Scientist: The target is a fungal protein containing an epoxide hydrolase N-terminal domain, possibly shown only in part: MAENKQPVGLLFDIGGVCVVSPFQAILDYELAQNIPPGWVNFSISRTSPHGSWHKLERGEIKMDADFFANFNKDLRRPDLWEQFSARLRQNKAHGTAAATFPPMPEVDAEWLFWEMMRISRTPDPYMFPALKKLRESGKFVVGALSNTVIYPEGHAYNEDAIGLRSQFDFFISSAHTGLRKPDPKIYEAALKEMDALAKKKGIRGAGASDVVFFDDIGENLKAAKKAGMRTVKVTLGKTQDAVRELEKITGIDLLEAQDKARL

The starting design is a 79-residue minibinder: MTIKEFYIELSKTGDFDAELFVELVKQLKLKADSEDFKQVLSFARNWYEPSIDDDEKFDEALKEAVENEDYDDFLDLIS

In silico complex, binder last:
Amino acid sequence: MAENKQPVGLLFDIGGVCVVSPFQAILDYELAQNIPPGWVNFSISRTSPHGSWHKLERGEIKMDADFFANFNKDLRRPDLWEQFSARLRQNKAHGTAAATFPPMPEVDAEWLFWEMMRISRTPDPYMFPALKKLRESGKFVVGALSNTVIYPEGHAYNEDAIGLRSQFDFFISSAHTGLRKPDPKIYEAALKEMDALAKKKGIRGAGASDVVFFDDIGENLKAAKKAGMRTVKVTLGKTQDAVRELEKITGIDLLEAQDKARL
Amino acid sequence: MTIKEFYIELSKTGDFDAELFVELVKQLKLKADSEDFKQVLSFARNWYEPSIDDDEKFDEALKEAVENEDYDDFLDLIS
């Protein structure tokens, strides 16, 4: 039995995998504003699945003034601040006596959103060049599976200035499909594209076990495993290690030229 | 792994999961009483110490886990 069989398809998340992680902007902002680290992520996660962030990523709403106003409200919920701040040392001593806690911070949601978008337009120095080599090999179907957003009409960020989308044989966007990781349906859509393109390229048809999925979010990886894919977790600051794993999986030297091309 | 990267990974979901905390602490390769250890300890006190009154006993538990490379008891403590 061919254990560790070479895959047919390689499927990649974008943020924190192929480009710089927008989560870096969140922590930098929190530290600069003296906001307890983790508050913004806590706020966003607790509005799932009907929060402004989640609706935007499913393409259900436009990125306009109403979105930013509602996103601002999502990051200013006193009930969530009470829950989050109850974990601070002065509020947790001896049980329920949360007599004092710091006032809820005032997050500039629109500024932070644009900073997250700005920083995540920078290619990852290891993974991004590796994508080109994978494509040039002709041995794999290379796809993207991204929770992303649609920018306002005419916005410069609609331009693919770094050539990101051209790195992939296909690009599945949550905002264009209405489906968002970890919804099983978006993985089904990706696998369908994988199989069709693999056959078209003359490689072989692809089942889920023929696809390796790279993502930096554990919940997304768990859902991909449930869909039958092999997974690789990409850890912030360790994309070089993810590329080494990719070298093992593919048998292709993906790192040497990249090191020489760095500043 | 840097301390900044450690914290970003831990906080991505906003849950500060205890099992993830221990997994990431192992990747930091901490030395007891180092500056990085002190930062990790301060975070752990804030998020995982709801039932402990004596900071020195909590500090010593994490120090012992780091020194022994055995986090099972500490994980039980913060879970």
């Amino acid at each position: 039995m061919a254990e560790n069989k070479q895959p047919v398809g390689l499927l990649f998340d974008i943020g924190g995998v192929c480009v710089v992680s927008p989560f870096q902007a969140i922590l930098d902002y929190e530290l600069a504003q003296n906001i307890p680290p983790g508050w913004v992520n806590f706020s966003i996660s607790r509005t799932s699945p009907h929060g402004s962030w989640h609706k935007l990523e499913r393409g259900e709403i436009k990125m306009d003034a109403d979105f930013f106003a509602n996103f601002n409200k999502d990051l200013r919920r006193p009930d969530l601040w009470e829950q989050f701040s109850a974990r601070l040392r002065q509020n947790k001593a001896h049980g329920t006596a949360a007599a004092t806690f710091p006032p809820m911070p005032e997050v500039d949601a629109e500024w932070l959103f644009w900073e997250m978008m700005r920083i995540s337009r920078t290619p990852d120095p290891y993974m991004f060049p590796a994508l080109k080599k994978l494509r040039e090999s002709g041995k794999f179907v290379v796809g993207a599976l991204s929770n992303t957003v649609i920018y306002p009409e005419g916005h410069a960020y609609n331009e693919d200035a770094i050539g990101l989308r051209s790195q992939f044989d296909f690009f599945i966007s949550s905002a264009h499909t209405g489906l968002r990781k970890p919804d099983p349906k978006i993985y089904e859509a990706a696998l369908k594209e994988m199989d069709a393109l693999a056959k078209k390229k003359g490689i072989r048809g692809a089942g889920a076990s023929d696809v390796v999925f790279f993502d930096d979010i554990g919940e997304n990886l768990k859902a991909a495993k449930k869909a039958g894919m092999r997974t690789v977790k990409v850890t912030l600051g360790k994309t070089q290690d993810a590329v080494r794993e990719l070298e093992k999986i593919t048998g292709i030297d993906l790192l040497e030229a990249q090191d020489k091309a760095r500043l | 792994m840097t301390i900044k990267e450690f914290y970003i990974e831990l906080s991505k979901t906003g849950d500060f999961d205890a099992e993830l905390f221990v997994e990431l602490v192992k990747q930091l390769k901490l030395k007891a009483d180092s500056e990085d250890f002190k930062q990790v300890l301060s975070f752990a006190r804030n998020w995982y110490e709801p039932s402990i009154d004596d900071d020195e006993k909590f500090d010593e538990a994490l120090k012992e886990a780091v020194e022994n490379e055995d986090y099972d008891d500490f994980l039980d403590l913060i879970s």

Where do they meet?

Colleague: The binder's first helix lies against target Phe23, Leu27 and Leu236, the following loop reaches target Arg46, and the third helix meets target Phe84. All structures and binding effects here are computed, not measured.

Scientist: Binder Asp15 forms a salt bridge with target Arg46. Is Asp15 to Trp affinity-enhancing, affinity-reducing or neutral?

Colleague: Affinity-reducing, in the prediction. The candidate has no reliable placement, perhaps because a bulky neutral ring cannot replace the charge pair.

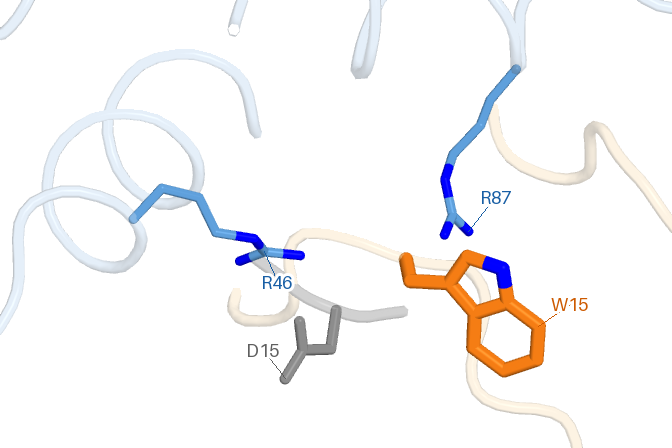
Asp15 to Trp on the earlier pose near target Arg46 and Arg87, with the old side chain gray, the new orange and target residues blue. Only one of the repeated predictions is pictured each time, with dashes for its possible hydrogen bonds; the text counts only contacts that most of the models share.

Scientist: Binder Glu9 pairs with target Lys233, rests against Thr235 and Leu236, and hydrogen-bonds to the latter's backbone. Should I worry about Glu9 to Arg?

Colleague: Yes, binding is predicted to worsen. The pose is uncertain, but target Lys233 would plausibly repel arginine.

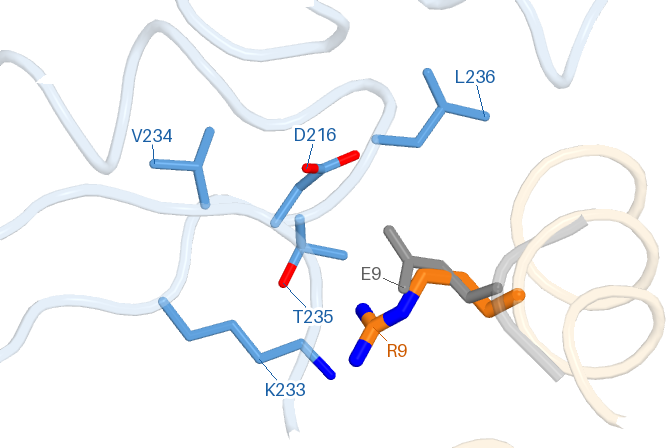
Glu9 to Arg on the earlier pose, near target Lys233, Thr235 and Leu236.

Scientist: Binder Ile8 nestles among target Phe23, Gln24, Leu27 and Leu236, while binder loop residue Phe16 has no steady partner. Judge Ile8 to Tyr, Glu9 to Phe and Phe16 to His together: does binding drop?

Colleague: Yes, predicted binding drops, with no dependable pose. Crowding or the loss of Glu9's polar bonds could be responsible.

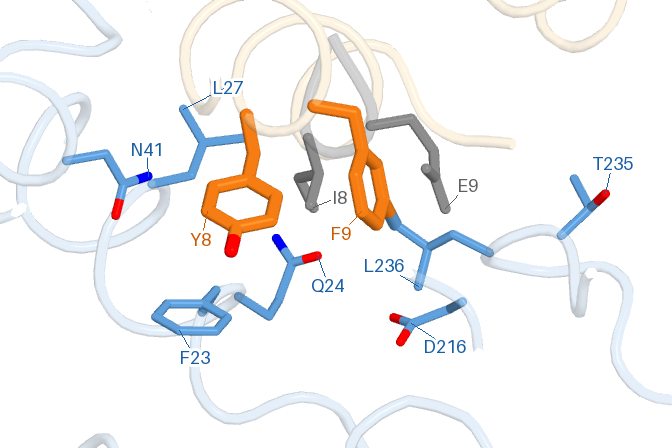
Ile8 to Tyr and Glu9 to Phe near target Phe23, Leu27 and Leu236.

Scientist: In the third helix, binder Asn46 grazes target Arg87, Leu88 and Lys92, and binder Pro50 makes no lasting contact. Do Asn46 to Phe and Pro50 to Ala push affinity up or down?

Colleague: Up, as modelled, making this the best design so far. Phe46 settles against target Phe84 and Leu88, and Ala50 brushes target Gln90. Covering hydrophobic surface may help, as may removing a helical proline.

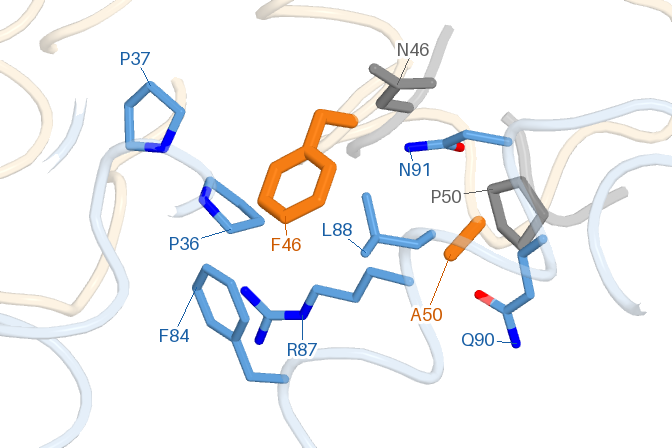
Asn46 to Phe and Pro50 to Ala near target Phe84, Leu88 and Gln90.

Scientist: Glu5, in the binder's first helix, lies against target Leu236 and Gly237. Would Glu5 to Arg with Phe46 to Gln be a gain or a loss?

Colleague: A large predicted loss, without a trustworthy pose. Giving up the aromatic packing is a possible cause, though neither swap is isolated.

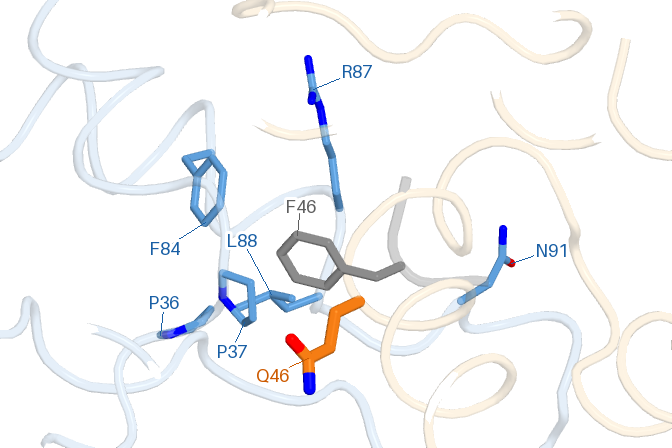
Phe46 to Gln near target Phe84 and Leu88.

Scientist: Gln27, in the binder's second helix, skims target Thr235 and Lys238. How would you classify Gln27 to Trp?

Colleague: As strongly affinity-reducing in the prediction. No clear pose emerges, and such light original contacts don't explain why.

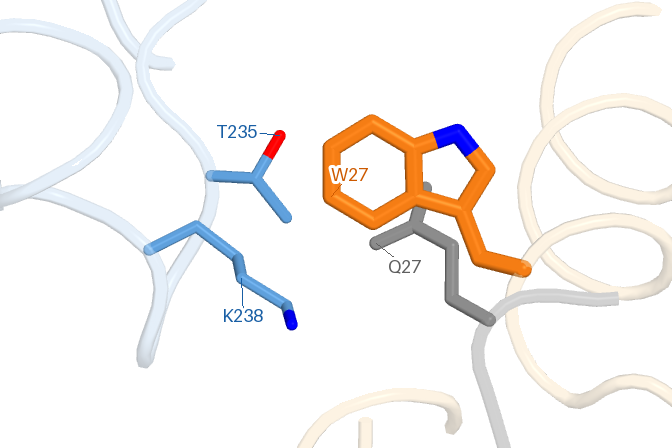
Gln27 to Trp near target Thr235 and Lys238.

Scientist: Binder Trp47, in the third helix, leans on target Phe84 and Arg87. I'm worried Trp47 to Met might wreck binding. Should I be?

Colleague: Yes, expected binding is far worse, and the placement is unresolved. A flexible methionine probably cannot replace the broad ring.

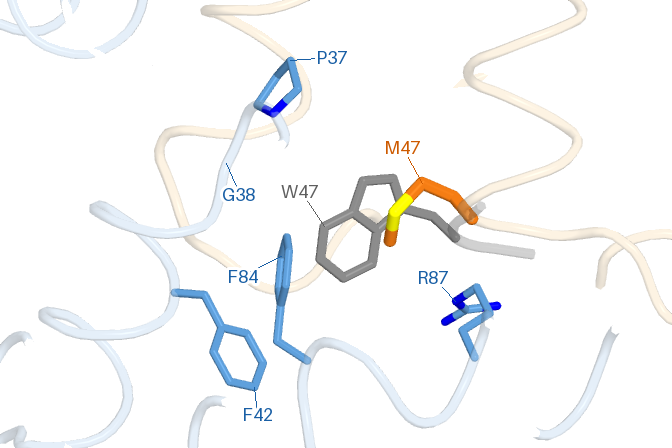
Trp47 to Met near target Phe42, Phe84 and Arg87.

Scientist: In the first helix, binder Ser11 hydrogen-bonds through its backbone to target Asn41. Does binding drop with Ser11 to Thr?

Colleague: No, it is predicted to climb, and the swap is kept. Threonine retains that bond and adds packing against target Gly38, likely through its extra methyl group.

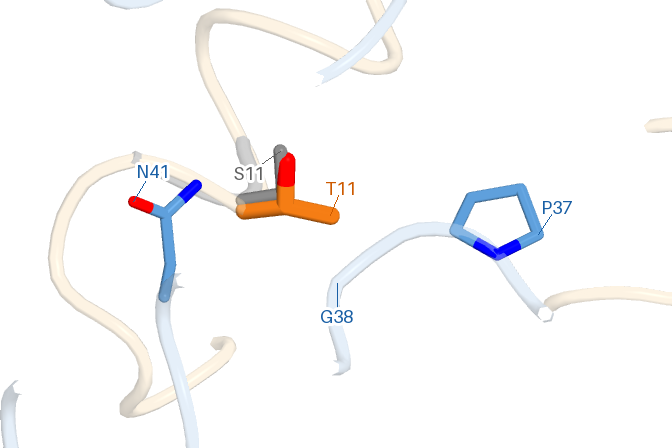
Ser11 to Thr near target Pro37, Gly38 and Asn41.

Scientist: Binder Glu5 touches target Leu236, and the backbone of binder loop residue Gly14 bonds to target Arg46. What's your opinion of Glu5 to Leu with Gly14 to Ser: affinity up or down?

Colleague: Far down, by prediction, with no settled pose. The loop may need glycine's backbone freedom, but the leucine could also contribute.

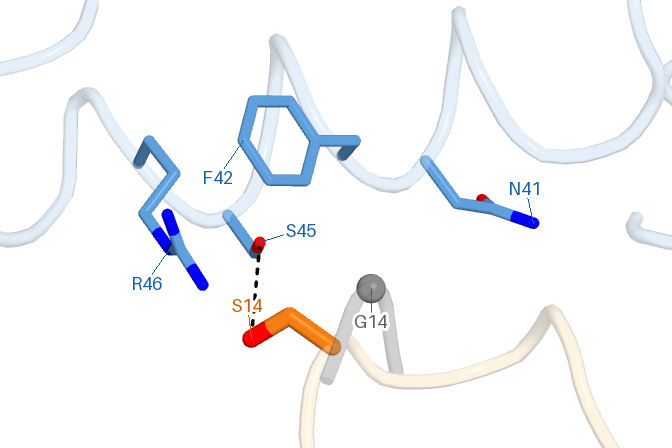
Gly14 to Ser near target Ser45 and Arg46.

Scientist: Ile52, in the binder's third helix, has no stable target contact. Is Ile52 to Lys a gain or a loss?

Colleague: A computed loss. Lysine finds no partner either, and binder Phe16 loses the packing it has by now on target Gly38 and Phe42, suggesting an indirect effect.

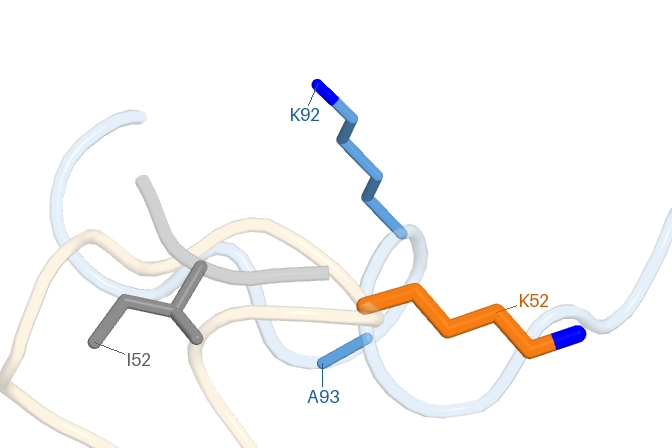
Ile52 to Lys near target Lys92 and Ala93, with the old binder laid onto the new pose.

Scientist: Binder Trp47 now also bonds through its backbone to target Arg87, while binder Gln27 still skims the surface. Classify Gln27 to His with Trp47 to Asp.

Colleague: Strongly affinity-reducing, as modelled. Neither new residue holds a contact, the binder shifts, and its Phe16 loses its packing. A small charged group probably suits target Phe84 poorly.

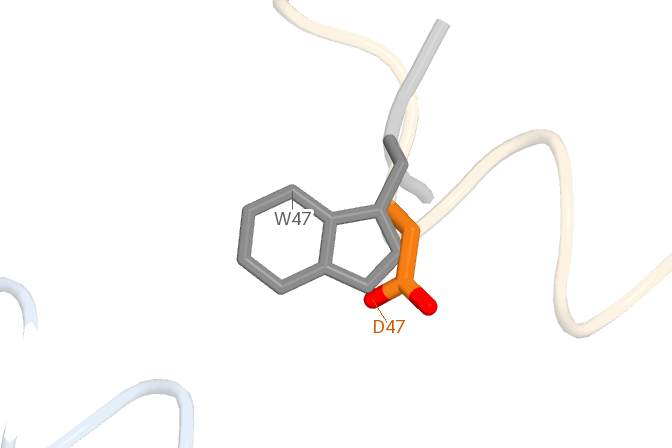
Trp47 to Asp with the old binder laid onto the new pose and no target residue close enough to draw.

Scientist: Binder Glu5 and Glu9 still touch target Leu236, and binder Trp47 still meets target Phe84. Should combining Glu5 to Asp, Glu9 to Arg and Trp47 to Tyr worry me?

Colleague: Yes, predicted binding falls sharply, leaving no credible pose. Arg9 is already unfavorable alone, so this says little about tyrosine itself.

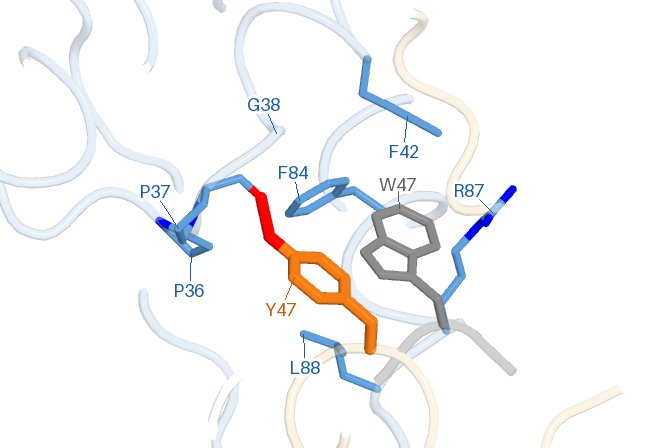
Trp47 to Tyr near target Phe42, Phe84 and Arg87.

Scientist: Binder Glu9 bonds to target Leu236's backbone, and binder Phe46 covers target Phe84 and Leu88. Judge Glu9 to Gln with Phe46 to Leu: does binding drop?

Colleague: Yes, steeply, in the prediction. Gln9 touches target Leu236 without the hydrogen bond, and Leu46 only grazes target Pro37. In the shifted pose, binder Trp47 gains target Gly38 while binder Lys12 loses target Ile217. Even these conservative swaps apparently disturb the fit.

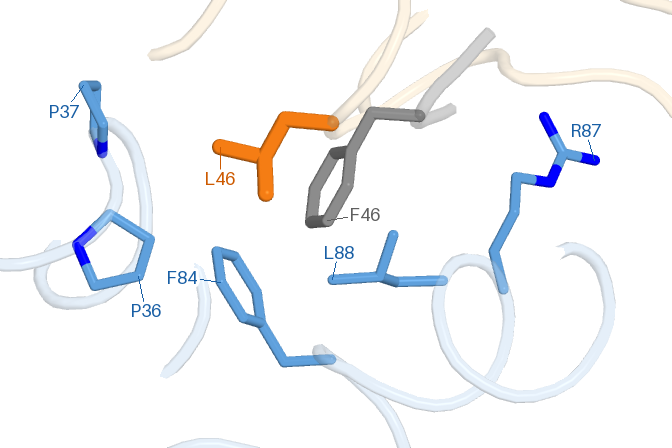
Phe46 to Leu near target Pro37, Phe84 and Leu88.

Scientist: Binder loop residue Thr13 brushes target Ser45 and Ile217, while Ser42 and Ile52 in the binder's third helix lack steady partners. Do Thr13 to Asp, Ser42 to Asp and Ile52 to Lys move affinity up or down?

Colleague: Up, by prediction, and all three join the best design so far. Asp13 also brushes target Gly218 and Glu219, Asp42 meets target Ala93, and Lys52 stays unpartnered. The pose shifts: binder Glu9 regains its salt bridge to target Lys233, and binder Lys12 presses against target Asp216, though near that same positive Lys233. Binder Phe16 loses its packing. Since Lys52 alone is unfavorable, the aspartates or the combination probably account for the gain.

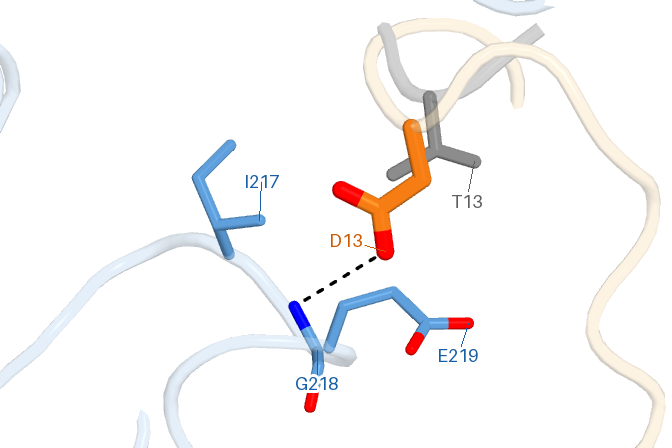
Thr13 to Asp near target Ile217, Gly218 and Glu219.

Scientist: Binder Glu49, in the third helix, rests on target Arg87, which binder loop residues Asp54 and Asp55 just reach. Would Glu49 to Lys, Asp54 to Ala and Asp55 to Asn be a gain or a loss?

Colleague: A large predicted loss. Lys49 stays against the arginine, but the other two disengage, and contacts with target Gln83, Ala93 and His94 disappear. Removing three acids near a positive residue likely costs attraction.

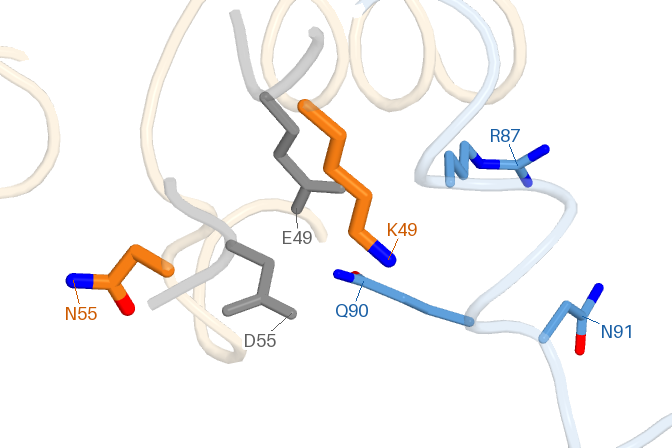
Glu49 to Lys and Asp55 to Asn near target Arg87 and Gln90.

Scientist: Binder Asp15 still pairs with target Arg46, while binder Asp13 and Asp55 make only glancing contacts. Classify Asp13 to His, Asp15 to Lys and Asp55 to Ala together.

Colleague: Strongly affinity-reducing, as computed. His13 meets target Ile217, Ala55 grazes target Arg87, and Lys15 pairs with target Glu219 instead. Binder Asp17 loses a salt bridge to target Lys222, and binder Arg45 approaches the like-charged target Arg87. The new pair seemingly cannot offset these costs.

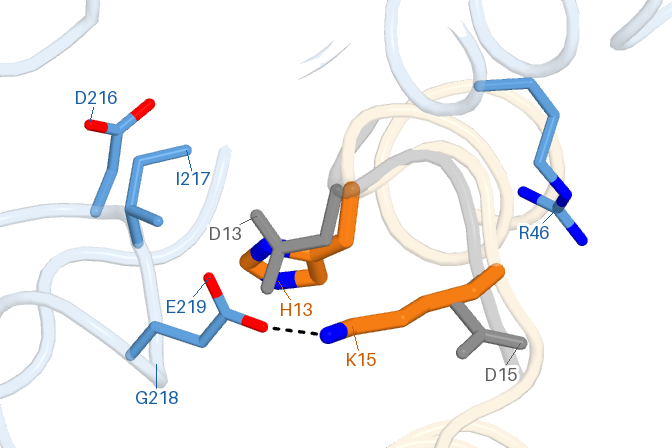
Asp13 to His and Asp15 to Lys near target Arg46, Ile217 and Glu219.

Scientist: Binder Gln27 still skims target Thr235 and Lys238, and binder loop residue Lys29 has no regular partner. Do Gln27 to Glu and Lys29 to Gly send affinity up or down?

Colleague: Far down, in the prediction, although Glu27 gains a salt bridge to target Lys238. Gly29 holds no contact, and binder Asp53 leaves target Gln83. Glycine might loosen the fold, but the contacts don't explain so large a drop.

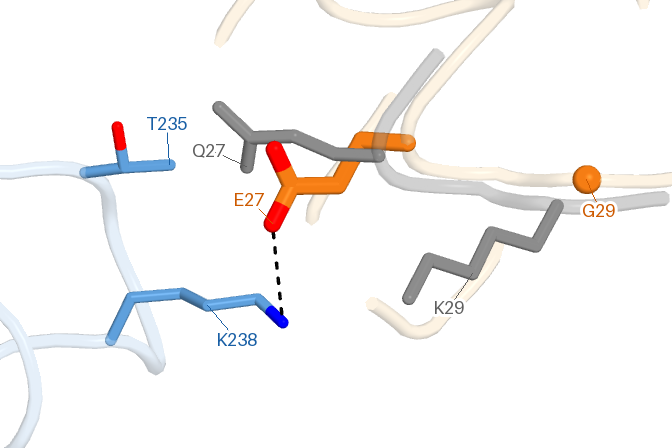
Gln27 to Glu and Lys29 to Gly near target Thr235 and Lys238.

Scientist: Which design is best overall?

Colleague: The one carrying Ser11 to Thr, Thr13 to Asp, Ser42 to Asp, Asn46 to Phe, Pro50 to Ala and Ile52 to Lys. It has a confidently modelled interface and far better predicted binding than the start: MTIKEFYIELTKDGDFDAELFVELVKQLKLKADSEDFKQVLDFARFWYEASKDDDEKFDEALKEAVENEDYDDFLDLIS

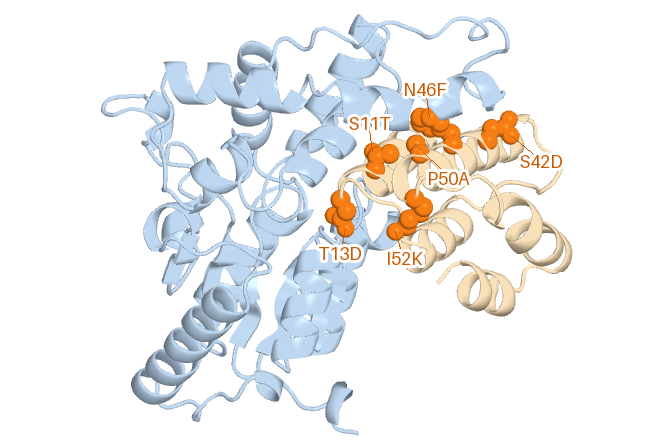
The final complex, with the target pale blue, the binder pale orange and side chains that differ from the start as orange spheres.

Scientist: So what does this target want from a binder?

Colleague: The predictions favor two packed patches supported by charge pairs. In the binder's first helix, hydrophobic Ile8 sits among target Phe23, Leu27 and Leu236, and Thr11 adds a small contact at target Gly38. Binder Lys4, Glu9 and Lys12 pair with target Asp28, Lys233 and Asp216, respectively. In the third helix, large aromatics are favored at binder positions 46 and 47, around target Phe84.

Between these patches, the favored binder loop keeps Gly14, with Asp15 and Asp17 facing target Arg46 and Lys222. Acids are also favored near target Arg87. The predictions argue against shrinking the aromatics, removing or reversing the acids at binder positions 9 and 15, or adding bulk at 27, though several of these preferences rest on combined swaps. A new salt bridge is no assurance of a predicted gain when other contacts give way.